User: The target is an RNA polymerase sigma-70 factor from Xanthocytophaga, possibly just one domain of it. Sigma factors guide bacterial RNA polymerase to promoters. Target sequence: MKDEKNLIQRLKLSDRQVFHVIFDLYAKKIYYFSFDYLKSKEDAEEIVQEAFIRLWEKRETLKEEYSLSGFLFTITYRLIMDYFRKRKTISEAQKQLFHVLTDESYQTEEELLYQELEALYQQAIDQLPPRRKEIFILSRKEGLTYQEIAAQLQISPKTVEHQLSESLHFMREYFKHYTCSFVMLFLAWLCF
The binder is a 63-residue minibinder. Starting sequence: MSKELVERIIEKAKEAGVSPEKLLQKGEQGIIMFYEMFGELPSDQEIEQFVDAVLEMIEEASQ

Predicted starting complex, target first:
Amino acid sequence: MKDEKNLIQRLKLSDRQVFHVIFDLYAKKIYYFSFDYLKSKEDAEEIVQEAFIRLWEKRETLKEEYSLSGFLFTITYRLIMDYFRKRKTISEAQKQLFHVLTDESYQTEEELLYQELEALYQQAIDQLPPRRKEIFILSRKEGLTYQEIAAQLQISPKTVEHQLSESLHFMREYFKHYTCSFVMLFLAWLCF
Amino acid sequence: MSKELVERIIEKAKEAGVSPEKLLQKGEQGIIMFYEMFGELPSDQEIEQFVDAVLEMIEEASQ
């Protein structure tokens, strides 16, 4: 937070050294994230290049109350959405579904999909190793903080963090073949 | 998302003529994707920044 404000201030002054620091901090994260969605090394590299070009071009208009992470995320998100819009594999039915999703008439279909995903989520939980499952349930169902879980189970908060991180990784692998937007909304709903 | 952020997102959706429920779903999608990219949860400010970007994209598509 405080360090990002200093980086933003220097970037607004066209400090190329700071730009390279920012690139080193974020480029790999943007690359791997983009690759997970695009499944193409070349296209993911293009996303990284475009994101940082836009950061440099817009550097003077950056608002200091915005984080660099937030700004790069929104740029990267927009570039990925543009990628899928431009691909010929997006059907007219998918375009129509997007417009209809802003309509209340789809709430019943979303409830049915949600129920199916909830069942799959429970199946995924049941596949977690017993200790990891216990920690996940304490965090998710009982709402305990890392420190509260650590105290209850007499382990370190770092161990709790590691176990919860492994659970999230497992959940992403378990669901990776479903459509991105709805499954990701479901995981945010369940994991945060 | 804090309760205050949820209320602000609902107000933004009503002002933009967009379903509040669908805009909240987009905000939650943003939380997941941000976590996937950075390995940390976004702040309320970062979520709201994303929601504003989504609203801008919707307005652009309507023109």
Where does it sit?

Expert: On a largely helical surface of the target, rich in aromatics: Phe33, Tyr37, Phe73 and Tyr77. Lys29 and Arg78 add positive charge, and a loop at Glu65 to Ser67 offers polar groups. The binder covers this with its helices 2 and 3. Its Met33, Phe34, Met37 and Phe50 meet the aromatics, while its Glu60 forms a salt bridge with the target's Arg78. Every structure and binding effect discussed here is a computer prediction; none has been measured in a laboratory.

User: Start with K26S, on binder helix 2. Is predicted binding higher or lower after it?

Expert: Higher, by a large margin in the predictions, so K26S enters the reference. The contacts don't explain why. Neither Lys26 nor Ser26 steadily touches the target, and as the pose shifts, the binder's Met33 even loses the target's Tyr37.

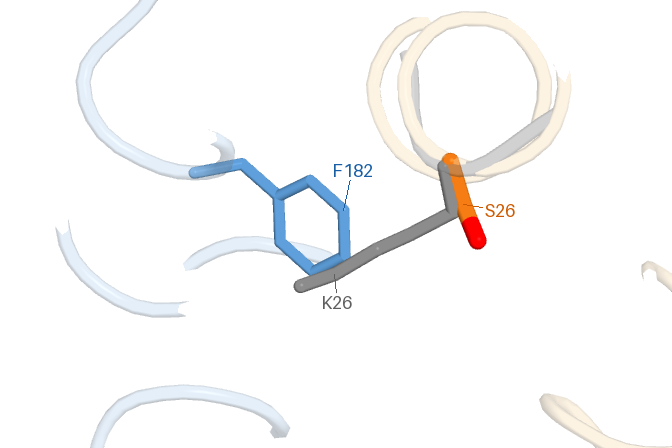
K26S in close-up, with the old side chain gray, the new one orange and the target's Phe182 blue. The close-ups each come from a single predicted structure, whose polar contacts are dashed; the text counts only contacts that most of the models share.

User: Next, A53H on helix 3. Keep or toss, binding-wise?

Expert: Toss; predicted binding falls sharply, and the reference stands. The binder's Ala53 rests against the target's Thr74. With His53 the model gives no reliable pose, so there are no new contacts to read. A likely reason is size: histidine is much bulkier than alanine at a spot already close to the target.

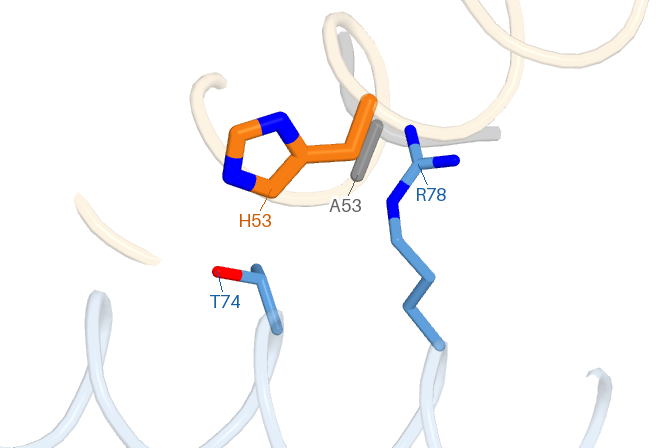
A53H, laid onto the earlier design's pose, near the target's Thr74 and Arg78.

User: Can you tell me whether M37F, on helix 2, improves or worsens predicted binding?

Expert: It worsens it, by a lot, so Met37 stays. In the reference, Met37 touches the target's Phe33, Phe73 and Thr76. Phe37 keeps both aromatics and adds Lys29 and Ile30, but loses Thr76. The pose moves, and two contacts go elsewhere: the binder's Glu36 with Phe33, and its Phe50 with Thr74. Perhaps the rigid ring fits less well than flexible methionine; more contacts at one position don't guarantee a better candidate.

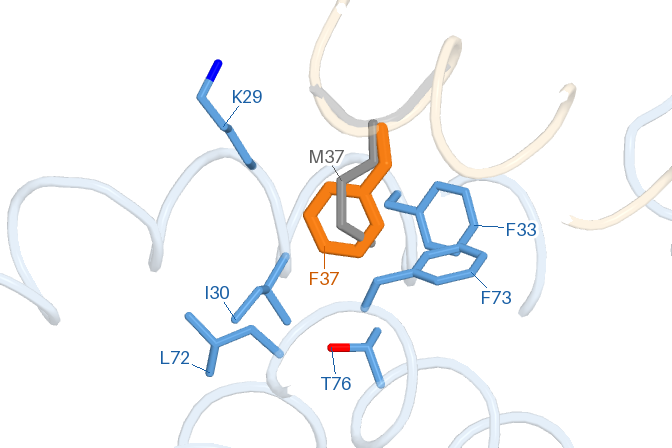
M37F among the target's Lys29, Ile30, Phe33, Leu72, Phe73 and Thr76.

User: I'm tempted to drop F38M, the neighboring position, from the panel. Would that mean missing a better binder?

Expert: Yes, keep it; it is predicted to bind better, and it joins K26S in the reference. Phe38 lies against the target's Tyr26, Lys29, Ser69 and Phe73. Met38 still meets Tyr26, Ser69 and Phe73, and its backbone now hydrogen-bonds to Lys29. Methionine's flexibility may help it settle there while staying greasy.

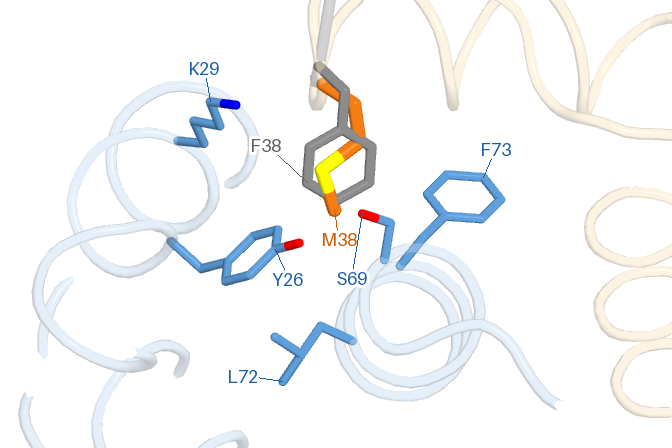
F38M beside the target's Tyr26, Lys29, Ser69, Leu72 and Phe73.

User: Q49D, on helix 3: does predicted binding go up or down?

Expert: Down, and far down, so the edit is not carried forward. Gln49 touches the target's Tyr66 and Gly70; Asp49 holds no steady contact. The pose shifts as well, costing the binder's Gln45 its hydrogen bond to the backbone of Glu65, Glu36 its contact with Phe33, and Ala53 its contact with Thr74. Aspartate is shorter and charged, which probably suits this surface poorly.

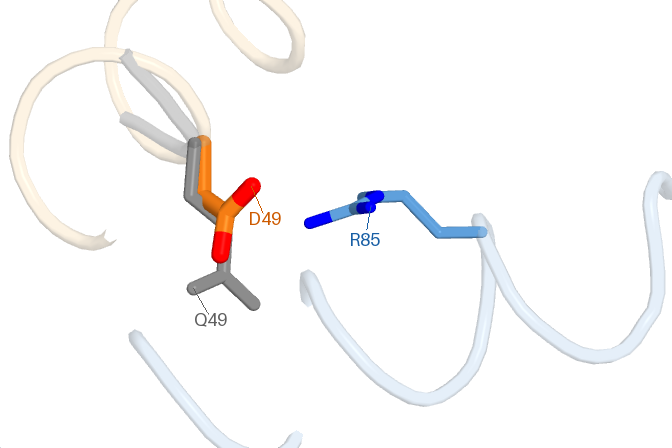
Q49D, with the target's Arg85 drawn.

User: Now a pair, Q25R/E60K, on helices 2 and 3. Keep or toss?

Expert: Toss; the predicted loss is large. In the reference, Gln25 only grazes the target's Leu190, whereas Glu60 forms a salt bridge with Arg78. The pair yields no dependable pose. Lysine would set positive charge against positive charge at Arg78, a plausible cause, but this candidate alone can't separate the two edits.

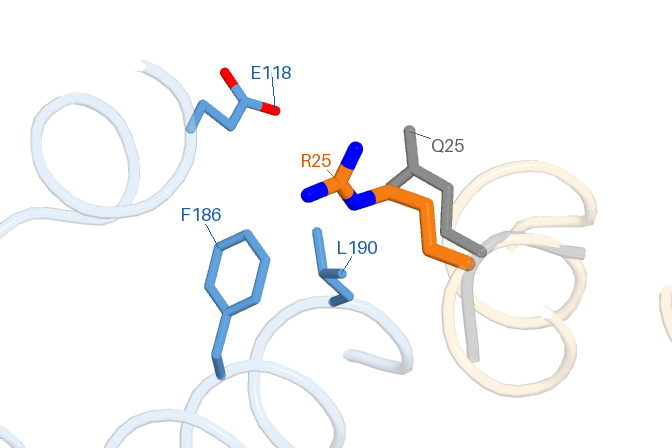
Q25R, laid onto the earlier design's pose, near the target's Glu118, Phe186 and Leu190.

User: Then E60R by itself. Does it improve or worsen predicted binding?

Expert: It worsens it, again by a lot, and Glu60 stays. The salt bridge to the target's Arg78 can't form with arginine, and the model finds no trustworthy pose. Like charges facing each other are the likely problem. So reversing the charge at position 60 is enough for a large predicted drop, though Q25R's own share in the previous pair remains unknown.

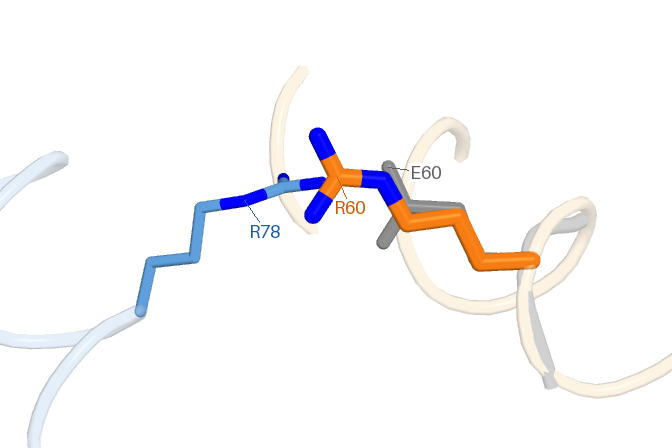
E60R, laid onto the earlier design's pose, facing the target's Arg78.

User: Would dropping E40W, in the loop between helices 2 and 3, mean missing a better binder?

Expert: No, drop it; predicted binding declines sharply. Glu40 has no steady contact with the target, and the tryptophan version gives no pose worth interpreting, so the contacts leave this result unexplained.

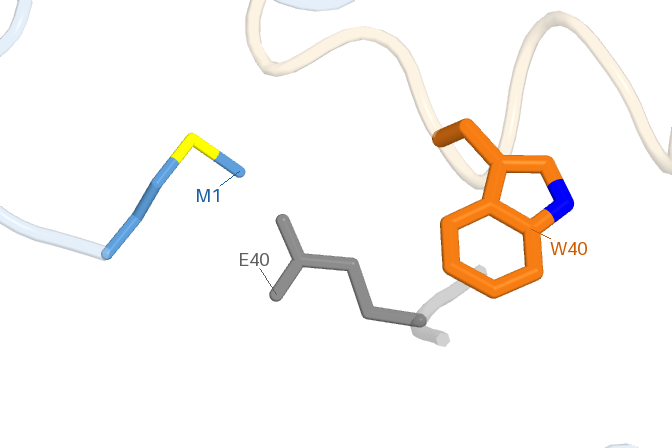
E40W, laid onto the earlier design's pose, with the target's Met1 drawn.

User: K22I, on helix 2: higher or lower predicted binding?

Expert: Neither; it comes out essentially the same, so the reference keeps Lys22. That lysine makes only light contact with the target's Trp189 and Leu190, and Ile22 makes none that lasts. The binder's Ala53 also loses Thr74 as the pose shifts. With so little resting on Lys22 in this pose, there is probably little to lose.

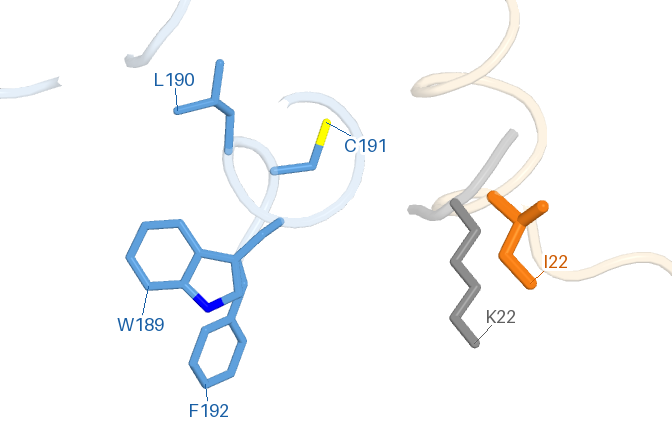
K22I near the target's Trp189, Leu190, Cys191 and Phe192.

User: Q45E, on helix 3. Keep or toss?

Expert: Either; predicted binding is about level, and the reference is unchanged. Gln45's side chain hydrogen-bonds to the backbone of the target's Glu65 and also touches Tyr66. Glu45 loses both, and the binder's Met38 loses its backbone bond to Lys29. In the shifted pose, however, the binder's Met33 gains Met184, while Val54 and Ile58 gain Phe192. Those greasy contacts may offset the losses.

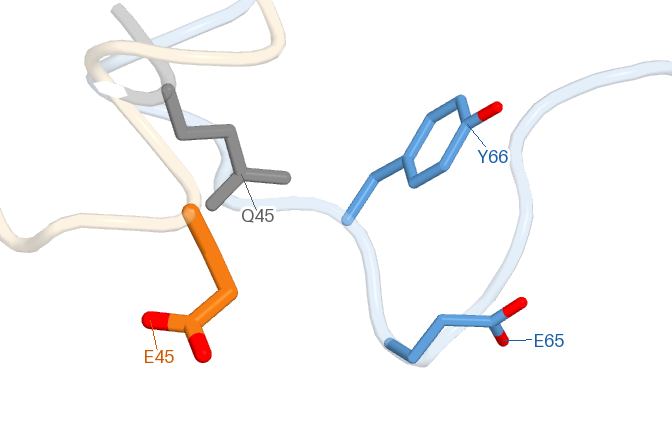
Q45E beside the target's Glu65 and Tyr66.

User: Another pair: E40R/Q49M, in the loop and on helix 3. Does it improve or worsen predicted binding?

Expert: It improves it, and both edits enter the reference alongside K26S and F38M. Arg40 gains a hydrogen bond to the target's Ser69. Met49 gives up Tyr66 but holds Gly70 and adds Phe71. Elsewhere, the binder's Gln45 bonds to the backbone of Ser67 and Glu46 reaches Gly70, while Tyr35 loses Leu168 and Met38 loses its backbone bond to Lys29. Uncharged, greasy methionine plausibly suits Phe71, but the edits were never separated, so neither gets sole credit.

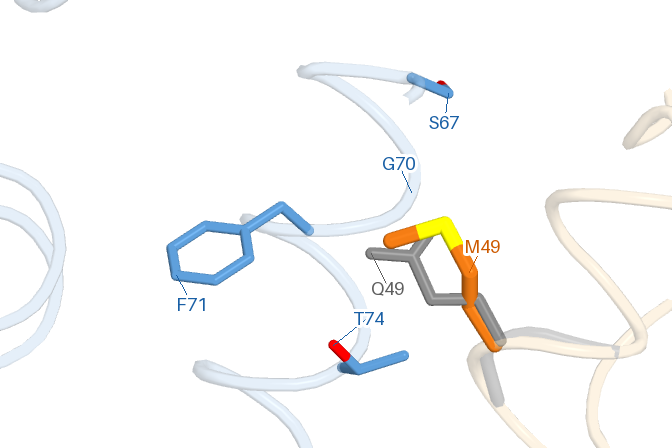
Q49M among the target's Ser67, Gly70, Phe71 and Thr74.

User: I'm tempted to drop F50Y, on helix 3. Would I miss a better binder?

Expert: No, it is predicted to bind about the same, and Phe50 stays. Both Phe50 and Tyr50 rest against the target's Phe73 and Tyr77. Keeping the aromatic ring probably preserves what matters here.

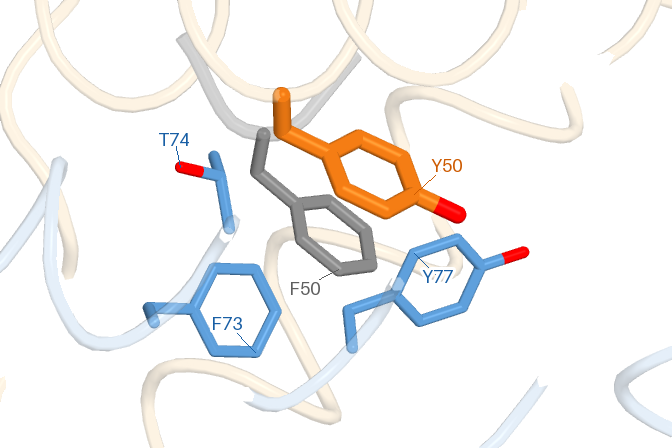
F50Y near the target's Phe73, Thr74 and Tyr77.

User: M1I/F50T changes the first residue and that same helix 3 position. Higher or lower?

Expert: Lower, plainly so in the predictions, and neither edit is kept. Thr50 still touches the target's Phe73 but loses Tyr77. Ile1 gains Leu185 and Trp189, and the binder's Glu28, Ile31 and Leu41 pick up Leu185, Ala188 and Phe192, yet the candidate still falls behind. Threonine's small, non-aromatic side chain is a reasonable suspect, though M1I was not tested apart from it.

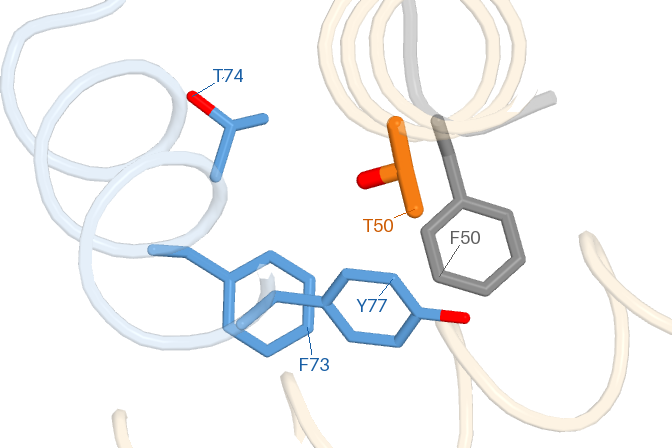
F50T near the target's Phe73, Thr74 and Tyr77.

User: Back to position 45, with Q45T. Keep or toss?

Expert: Either; predicted binding is unaffected to any clear degree, and Gln45 remains. Its side chain bonds to the backbone of the target's Glu65 and Ser67, while shorter Thr45 only brushes Glu65 and Tyr66. The binder's Met37 also loses Lys29, but its Tyr35 gains a hydrogen bond to Ser165 and contact with Leu168, which may compensate.

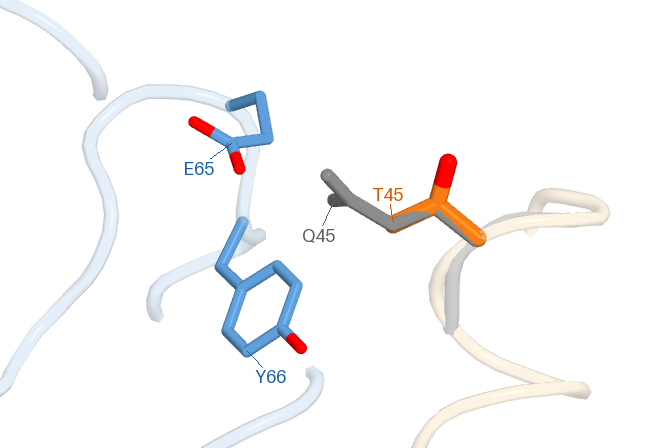
Q45T beside the target's Glu65 and Tyr66.

User: And Q25E, on helix 2: better or worse predicted binding?

Expert: Neither; it looks neutral, so Gln25 stays. Neither side chain has a steady contact with the target, which fits the small effect. The pose does shift, and the binder's Arg40 loses its hydrogen bond to Ser69 without a clear predicted penalty.

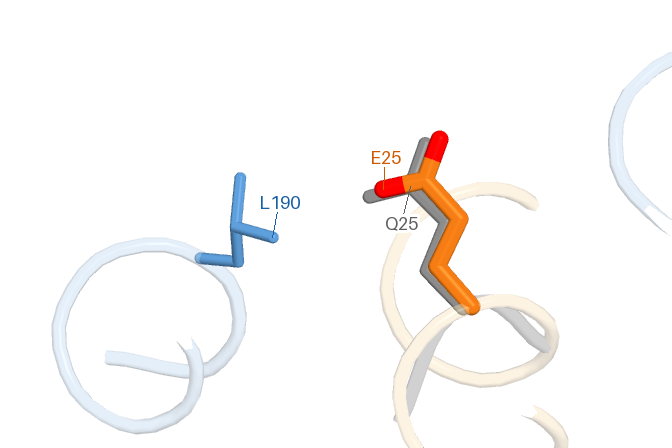
Q25E, with the target's Leu190 drawn.

User: Would dropping K22R/F34K, both on helix 2, cost me a better binder?

Expert: No, drop it; predicted binding falls sharply. In the current reference, Lys22's side chain bonds to the backbone of the target's Val100 and lies against Val100 and Leu101. Phe34 sits on Ser69 and Phe73. The pair has no reliable pose. Replacing an aromatic ring with a charged chain beside Phe73 is a likely cause, but the two edits aren't separated.

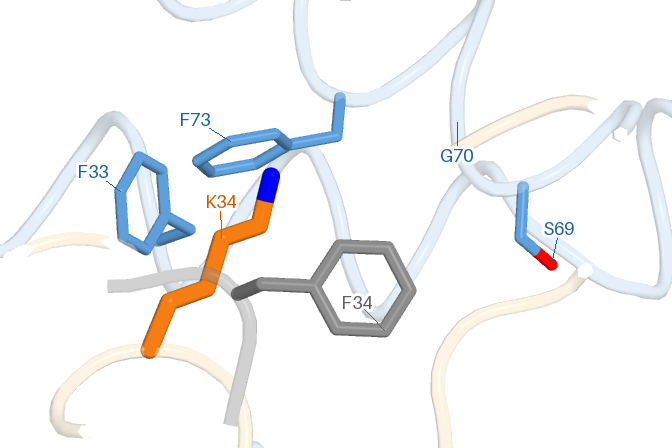
F34K, laid onto the earlier design's pose, near the target's Phe33, Ser69, Gly70 and Phe73.

User: P42I, in the loop before helix 3. Higher or lower?

Expert: Lower, by a large predicted margin, so Pro42 stays. It has no steady contact with the target, and the variant gives no usable pose. The contacts therefore don't explain the drop; losing proline's stiffness may disturb the loop.

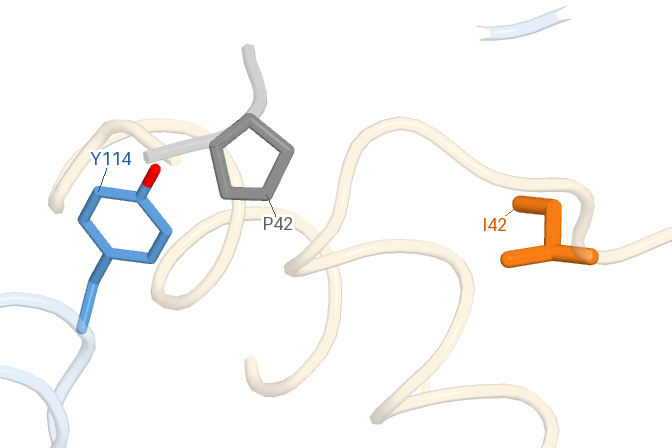
P42I, laid onto the earlier design's pose, with the target's Tyr114 drawn.

User: Which design finishes best?

Expert: The reference carrying K26S/F38M/E40R/Q49M, predicted to bind far better than the start. Final sequence: MSKELVERIIEKAKEAGVSPEKLLQSGEQGIIMFYEMMGRLPSDQEIEMFVDAVLEMIEEASQ

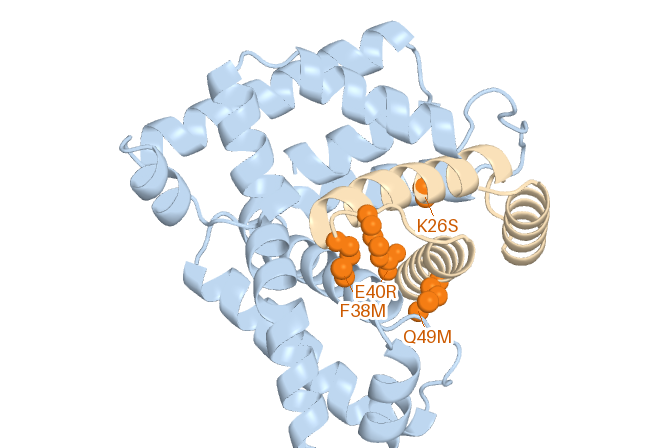
The whole final complex, with the target pale blue, the binder pale orange and the changed side chains as orange spheres.

User: So what does this target want from a binder?

Expert: The predictions favor a greasy helix 2 face, with Met33, Phe34, Met37 and Met38 against the target's Phe33, Phe73 and neighbors. Methionine is preferred to phenylalanine at 37 and 38. Keeping Phe34 is sensible, though its lysine swap was tested only with K22R.

On helix 3, position 50 favors an aromatic, Phe or Tyr; threonine did worse, but alongside M1I. Position 53 favors small alanine over histidine. At 49, avoid aspartate; methionine looks good, though it arrived with E40R. Position 60 needs a negative charge for the target's Arg78, never a positive one. Position 45 is forgiving: Gln, Glu and Thr come out level.

Contacts aren't everything. Ser26 and Pro42 are favored without touching the target, and Trp40 is disfavored for reasons the contacts don't show. Position 22 stays open: isoleucine was neutral in an earlier reference, and arginine was tried only with F34K.